# Reshaping a minibinder against the flagellar protein FlbD

The target was the flagellar protein FlbD, or possibly one domain of it. Its binding site ran along a helix near the end of the chain and into the following loop. One end of that helix was rich in charged residues, while the other was mostly nonpolar.

Target sequence: MITLHRLGHTPEPFALNPDLIVTVEAAHDTYVTLSTGVRLSVTETMDEVVAEIRDWRVLILTRALASQPTTVHHL

The starting binder had 79 residues in three helices: SPERMARRAAELVEEFRRVVEMPSVSDESLRLHFGIVERELRREQRIHAAAPSPASRIYIGMDRAMLRLIEAELRRRAQ

This is the structural model for those sequences.
Amino acid sequence: MITLHRLGHTPEPFALNPDLIVTVEAAHDTYVTLSTGVRLSVTETMDEVVAEIRDWRVLILTRALASQPTTVHHL
Amino acid sequence: SPERMARRAAELVEEFRRVVEMPSVSDESLRLHFGIVERELRREQRIHAAAPSPASRIYIGMDRAMLRLIEAELRRRAQ
Repeated sequence: MITLHRLGHTPEPFALNPDLIVTVEAAHDTYVTLSTGVRLSVTETMDEVVAEIRDWRVLILTRALASQPTTVHHL
Repeated sequence: SPERMARRAAELVEEFRRVVEMPSVSDESLRLHFGIVERELRREQRIHAAAPSPASRIYIGMDRAMLRLIEAELRRRAQ
């Protein structure tokens, strides 16, 4: 999950699964279009959204590398 | 900004280094992750070649650093 902020009078944080992101567009505002067809306006710039997605991928890779195998209990 | 982006990139690479050096991380996991990062590097190099940017340069640098960390650790284990 990455954290973005809804565009509005009081920007409110929300968590988003970056796998749902189809496009990020820099127009008047930054628009994030999801695979569900939902379009969100966020306070982050396009470059900031792309950086958040990149950071997430590296973090997931790092945590996957640190993971221990699941122990199987035989009874 | 490029400065904040580069600083964050260095923090992520440092965290990756600490995990790579953990004794509990197997050689098999290191080799698997090397292949994943190498594929990402080649993708990022194609993006940069088509449209050079400060961001794509930082991402290439991150991928290269991560590959070097895995190689160095595998080399240390082989001694």

On binder helix 1, R8 formed a salt bridge with target D55, while L12, F16 and V19 lay along the target from D55 to A66. Helix 2 covered target L61 and L65 with L30, H33 and I36. On helix 3, Y59 and D63 met target R54, and M62 and M66 rested against target V58.

All structures and binding outcomes here are predictions, with no affinity measurements behind them. Each variant was built on and compared with the baseline, meaning the best design up to that point.

## E21R

The replacement E21R was predicted to be tolerated, and the starting design remained the baseline. Neither glutamate nor arginine at this helix 1 position held a lasting contact with the target, which probably explains why reversing the charge mattered so little. Elsewhere, binder M5 settled against target A51.

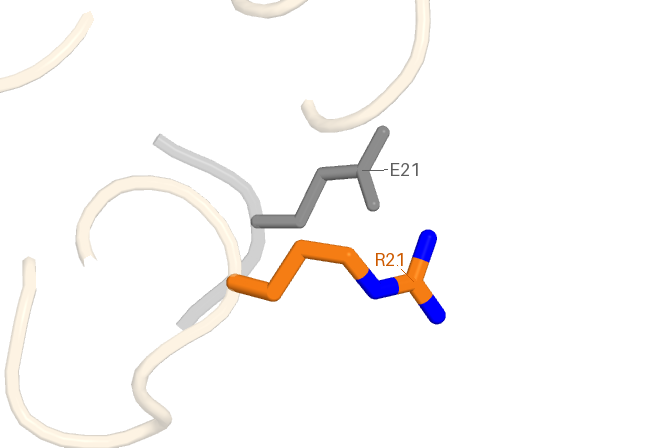
E21R, with the old side chain gray and the new one orange; target residues, blue in close-ups, are too distant to be drawn here. Throughout, dashed lines are the polar contacts of just the one model drawn; the text follows the consensus of the predictions, so the two can differ.

## V19F + H33L + D63L

Combining V19F + H33L + D63L caused a large predicted loss, and the variant was dropped. Binder V19 had nestled among target T62, L65 and A66, binder H33 had covered target L61 and L65, and binder D63 had paired with target R54. The variant could not be placed reliably on the target. Phenylalanine may have crowded the valine's niche, or leucine may have been a poor substitute for the histidine ring, but the effects could not be separated.

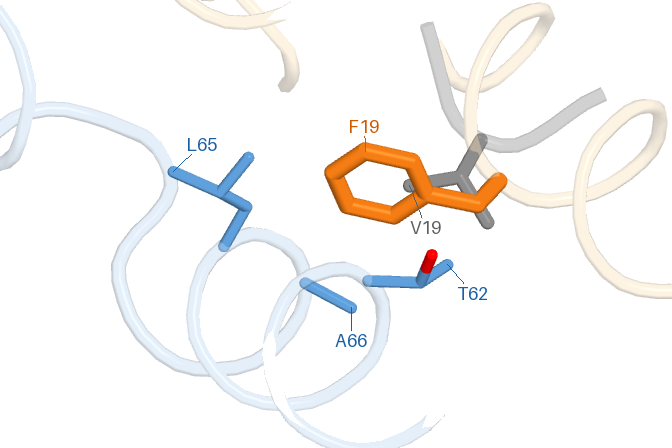
V19F beside target T62, L65 and A66.

## L12Q + H33L

L12Q + H33L was predicted to be severely damaging and was discarded. Binder L12 had leaned on target D55 and V58, and with both it and H33 replaced, no dependable binding arrangement emerged. Glutamine put a polar amide where a hydrocarbon had been, which could be costly. H33L, however, was shared with the previous variant, casting suspicion on the loss of the histidine.

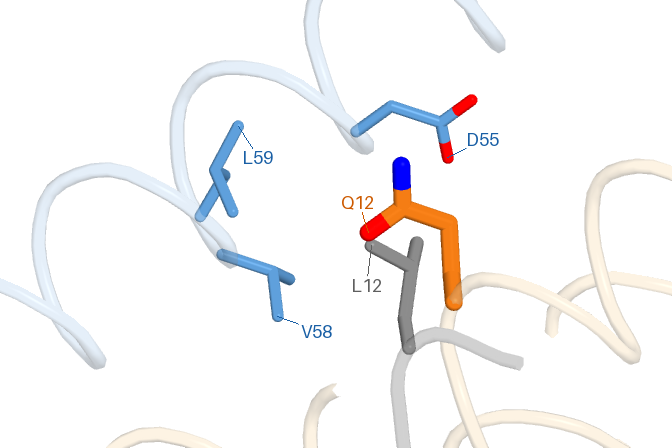
L12Q with target D55, V58 and L59.

## F16M + D63E

F16M + D63E performed about as well as the baseline in silico and was not kept. Binder M16 retained the phenylalanine's contact with target T62 but not L65, while binder E63 preserved the salt bridge to target R54. The binder shifted, and its L30 and I36 let go of target L65 and L61. New contacts may have compensated, including a backbone hydrogen bond from binder S1 to target E48 and a salt bridge from binder E15 to target R63.

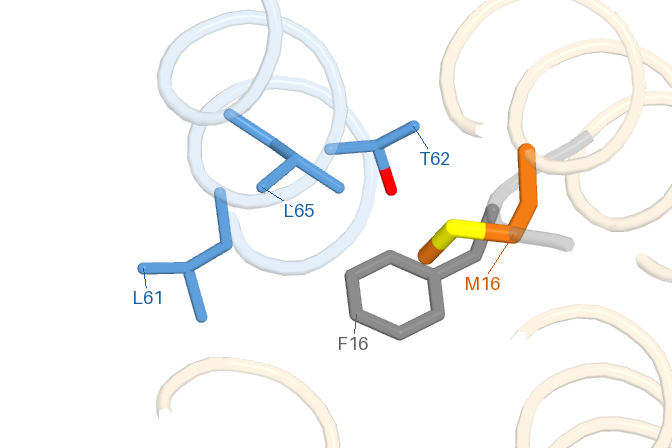
F16M alongside target L61, T62 and L65.

## L12M + V19M + H33K

With L12M + V19M + H33K, the modelled interface deteriorated sharply, so the baseline stood. All three original side chains had lain against the target helix, and the variant had no trustworthy bound structure. Flexible methionines replaced branched residues, and a charged lysine replaced the ring beside target L61 and L65. Again a large loss accompanied a change at binder H33, although the methionines could also have contributed.

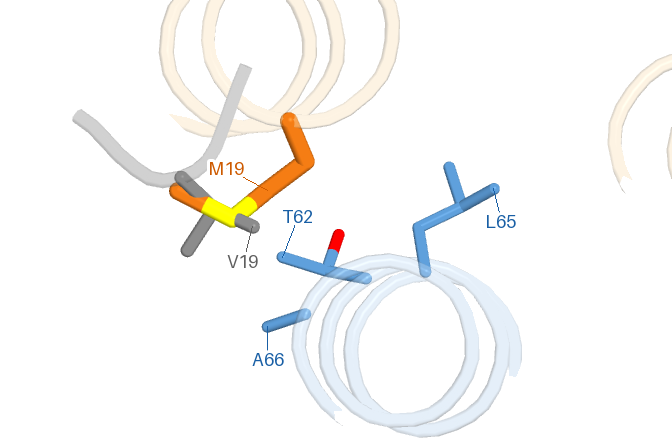
V19M near target T62, L65 and A66.

## E15D + M66E

The pair E15D + M66E was predicted to destabilize the complex and was rejected. Binder E15 had only grazed target T62, whereas binder M66 had sat against target V58. The variant's position on the target was uncertain. Burying a carboxylate beside a valine is expensive, so M66E seemed the likelier cause, though it was not tested alone.

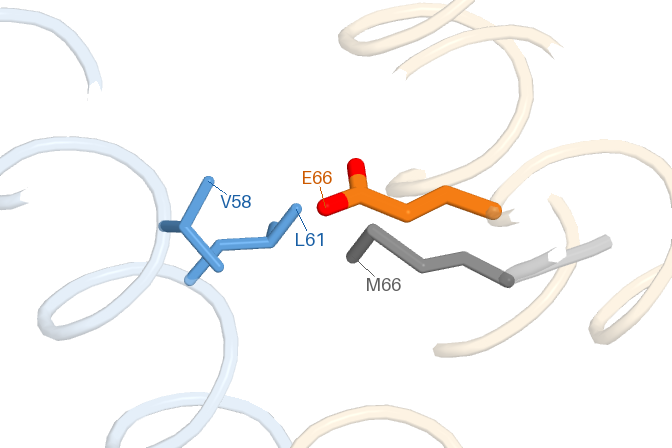
M66E with target V58 and L61.

## L12H

L12H was neutral in silico, leaving the baseline unchanged. Histidine kept the leucine's packing against target D55 and V58 and added a hydrogen bond to that aspartate, while binder M5 reached target D47. Binder position 12 could therefore accept a polar ring, perhaps because it lay where the charged and nonpolar parts of the site met.

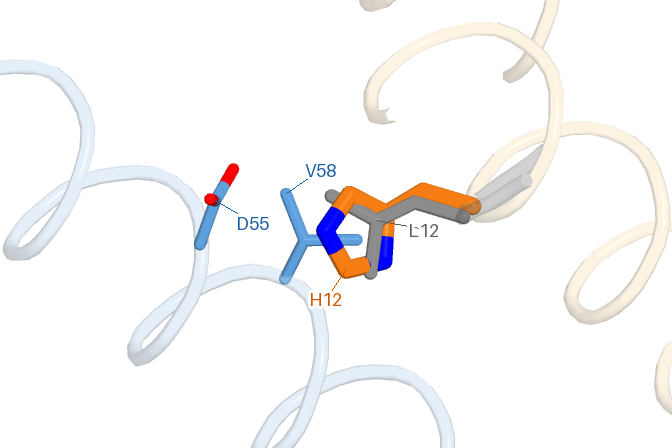
L12H next to target D55 and V58.

## S29A + A55S + I60V

S29A + A55S + I60V was predicted to be advantageous and became the baseline. On binder helix 2, A29 brushed target L65, as serine had, and also Q68. On helix 3, S55 came just within reach of target D47, while position 60 still had no stable partner. Binder M62 lost its contact with target V58. These small changes did not explain the gain, although alanine's greater preference for helices may have helped at position 29.

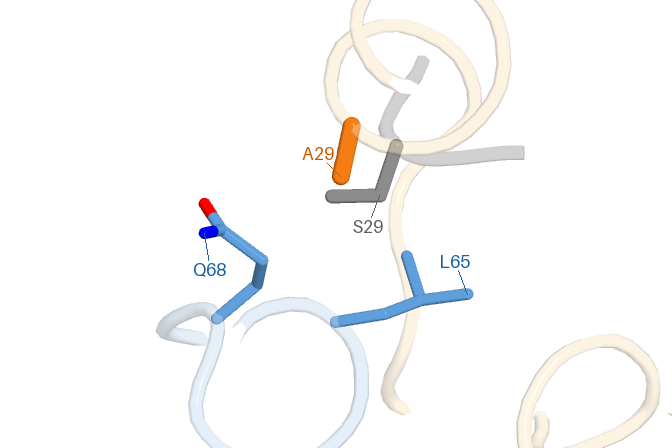
S29A with target L65 and Q68.

## I58R

I58R outperformed the new baseline in silico and was carried forward. Neither side chain at this helix 3 position engaged the target steadily, so the effect looked indirect. Binder M5 gained packing against target E48 and A51, and binder Y59 hydrogen-bonded to the backbone of target A51, while the bridge from binder R8 to target D55 disappeared. Arginine may simply have suited a solvent-facing position better than isoleucine.

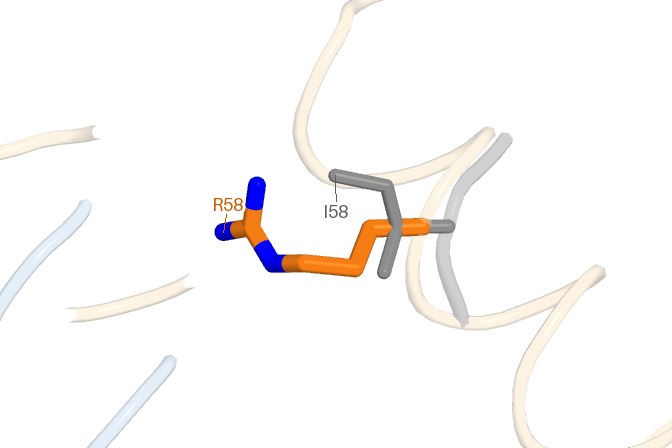
I58R, with no target residue near enough to show.

## Y59F

Y59F brought neither a predicted gain nor a loss, and tyrosine stayed. Removing the hydroxyl removed the hydrogen bond to the backbone of target A51, but the ring lay against target V50, A51 and R54, and the backbone hydrogen bond with R54 survived. The ring thus seemed to matter more than its hydroxyl.

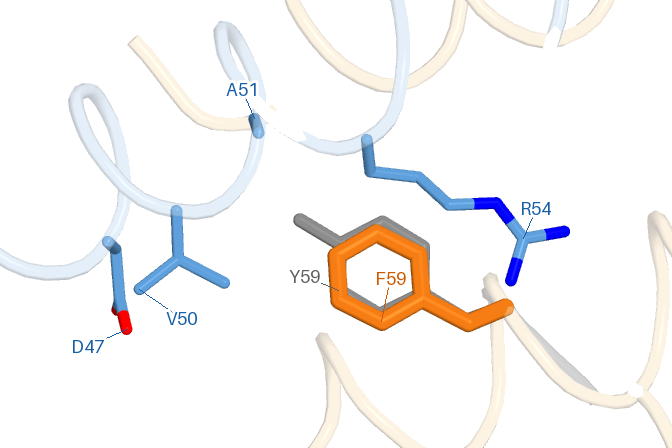
Y59F among target D47, V50, A51 and R54.

## L32R + G61A

The replacements L32R + G61A were predicted to be tolerated but were not adopted. Binder R32 just reached target Q68, where leucine had made no lasting contact, and binder position 61 stayed out of the interface. Such peripheral positions fitted the flat result.

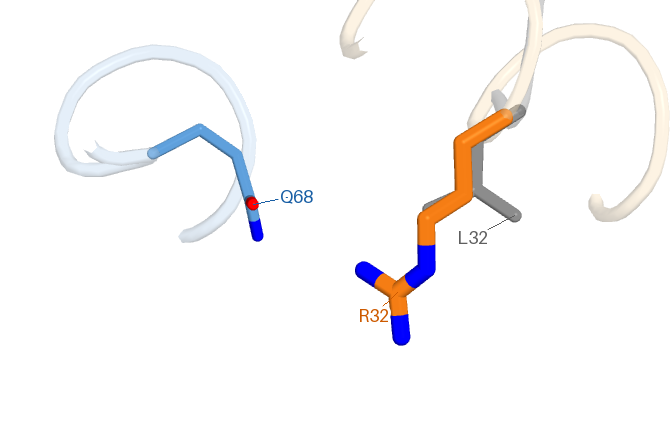
L32R near target Q68.

## M22Q

After M22Q, the modelled interface was about as good as before, and the baseline was retained. This binder loop residue had no persistent target partner as either methionine or glutamine. Binder H33 picked up a contact with target A64, without evident benefit.

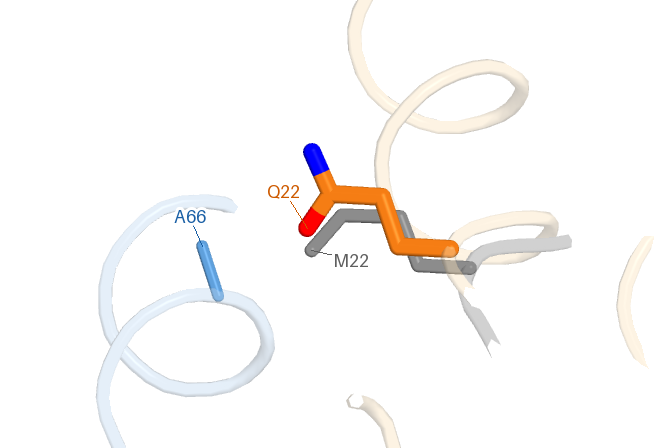
M22Q with target A66.

## S55D + Y59F + D63E

S55D + Y59F + D63E left the predicted stability of the complex essentially unchanged and was not kept. Binder D55 lay against target A51 and formed a salt bridge with target R54, which binder position 63 no longer held. The ring at binder position 59 now covered target R54 and V58. Further bridges joined binder E40 to target R57 and binder R58 to target D55, while binder I36 left target L61. Exposed ion pairs often contribute little net energy, which may be why so much rearrangement came out even.

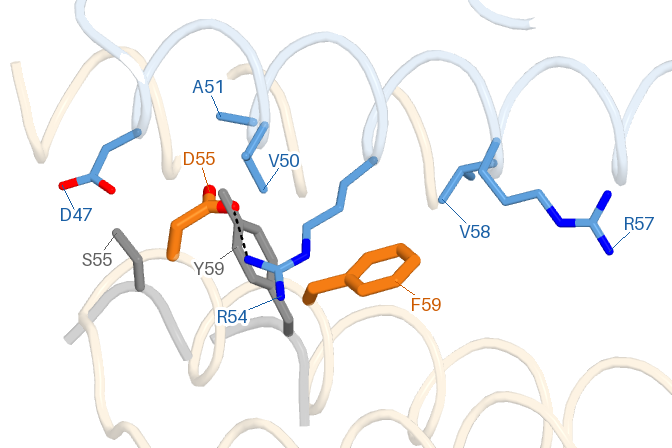
Y59F and S55D with target D47, V50, A51, R54, R57 and V58.

## L32R + D63L

With L32R + D63L, the modelled interface improved, and both replacements entered the baseline. Binder R32 only skimmed target Q68, and L63 gave up the salt bridge to target R54 without finding another steady partner. Elsewhere, binder H33 gained target A64, and binder P54 and S55 met target D47 through packing and a backbone hydrogen bond, respectively. Binder M5 released target E48 and A51, and binder I36 released target L61.

Losing the bridge may have let helix 3 settle differently. L32R had been neutral alongside G61A, which hinted at a role for D63L without isolating it. The earlier large loss involving D63L now seemed more likely to stem from V19F or H33L.

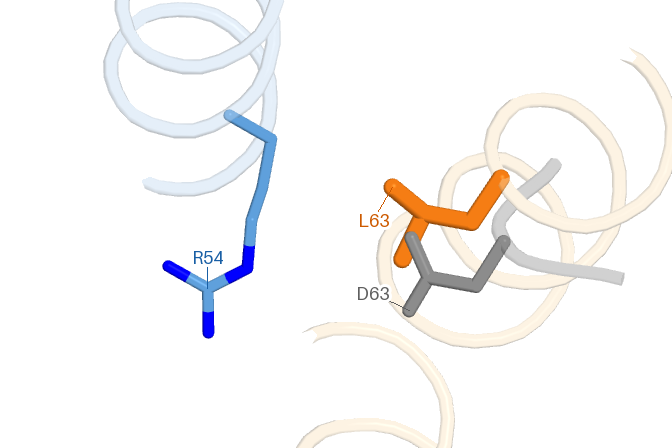
D63L beside target R54.

## Y59Q

Y59Q underperformed the baseline in silico and was discarded. The tyrosine had by now been lying across target R54 and V58. Glutamine kept contact with R54 and hydrogen-bonded to its backbone, but no longer covered V58. Despite some new contacts elsewhere, binder P54 and S55 lost their interactions with target D47, and binder H33 lost a hydrogen bond to the backbone of target L65. Since phenylalanine had been tolerated, the missing ingredient was probably a broad aromatic surface.

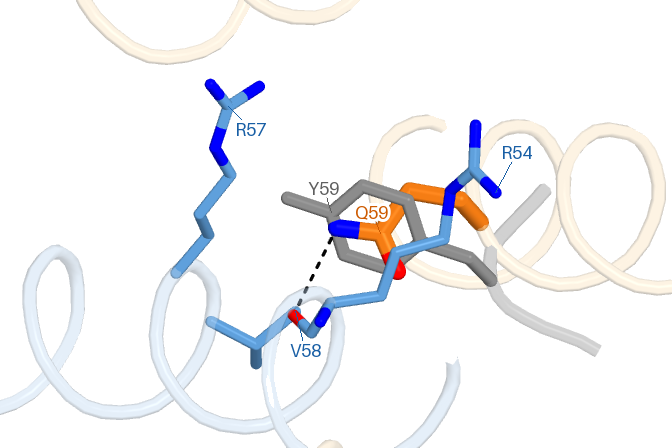
Y59Q with target R54, R57 and V58.

## V19A + L30V + M62F

V19A + L30V + M62F was predicted to be damaging, and the baseline held. The shortened binder residues barely reached their former partners: A19 grazed target T62 and L65, and V30 grazed target L65. Binder F62 met target V58 much as methionine had in the baseline. Thinner packing around target L65 was a plausible cause, even though binder V20 moved in against it.

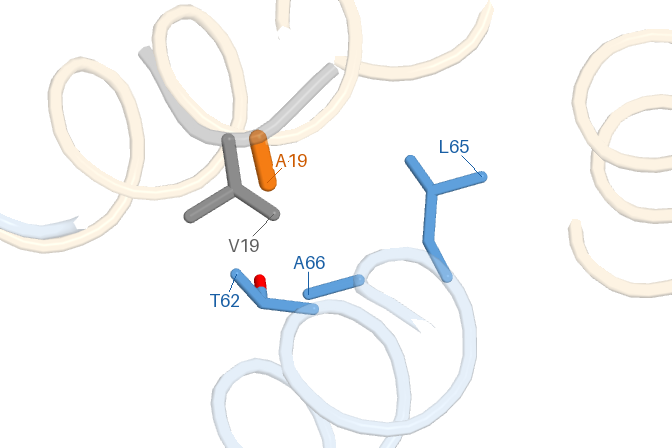
V19A facing target T62, L65 and A66.

## A29T + R58F + Y59M

A29T + R58F + Y59M gave a predicted loss and was set aside. Binder T29 touched target Q68 more loosely than alanine had, and F58 lost the salt bridge that arginine made with target D55 in this baseline. Binder M59 still lay along target R54 and V58 and reached R57, but binder P54 and S55 lost contacts with target D47. That echoed Y59Q, so removing either the ring or the neighboring charge could have been responsible.

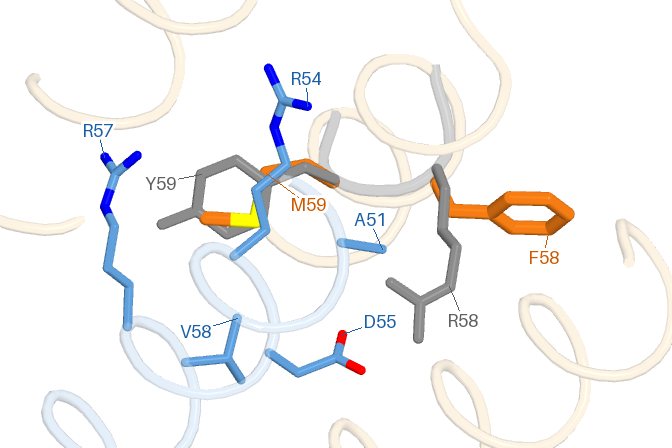
Y59M and R58F with target A51, R54, D55, R57 and V58.

## R32Q

R32Q was predicted to make no real difference, so arginine remained. Both side chains only brushed target Q68, suggesting that the positive charge was dispensable. Binder E15 gained a salt bridge with target R63, while binder H33 lost its hydrogen bond to the backbone of target L65.

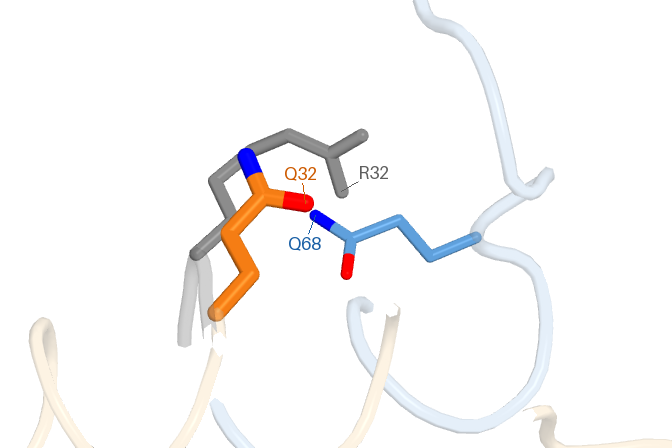
R32Q next to target Q68.

## The final design and what FlbD asks of a binder

The best design carried S29A + L32R + A55S + I58R + I60V + D63L. It far outperformed the starting design in silico, and its interface was modelled with confidence.

Final sequence: SPERMARRAAELVEEFRRVVEMPSVSDEALRRHFGIVERELRREQRIHAAAPSPSSRRYVGMLRAMLRLIEAELRRRAQ

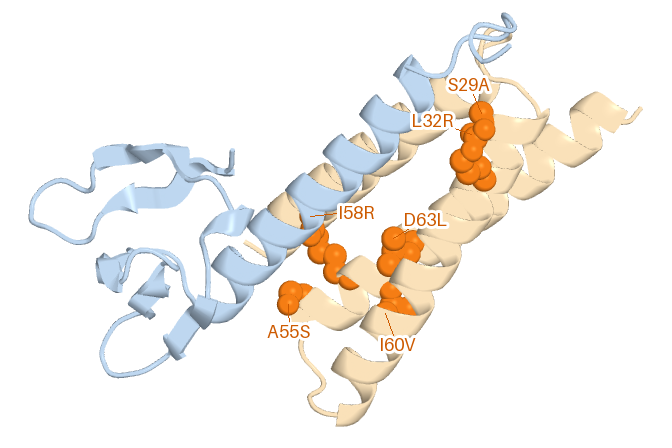
The final complex, with the target pale blue, the binder pale orange and the side chains that differ from the start as orange spheres.

The predictions favored close nonpolar packing along the target helix from V58 to A66. Binder F16, V19, V25 and L30 surrounded target L65, while binder M62 and M66 covered target V58. Binder H33 combined packing with hydrogen bonds to the backbone of target L61 and L65. Every variant replacing it suffered a large predicted loss, though none changed it alone.

At the charged end, the predictions favored an aromatic residue at binder position 59 against target R54. The best design also set binder P54 and S55 against target D47, binder R58 against target D55, and binder E44 against target R54. Binder positions 21, 22 and 32 were permissive, and position 12 accepted histidine as well as leucine.

The predictions argued against removing the ring at binder position 59 and, less certainly because those replacements came in groups, against replacing H33, resizing V19, shortening L30 or putting an acid at position 66. Extra salt bridges did not reliably help. The predicted gains came from changes around the rim of the interface that left its central side chains in place.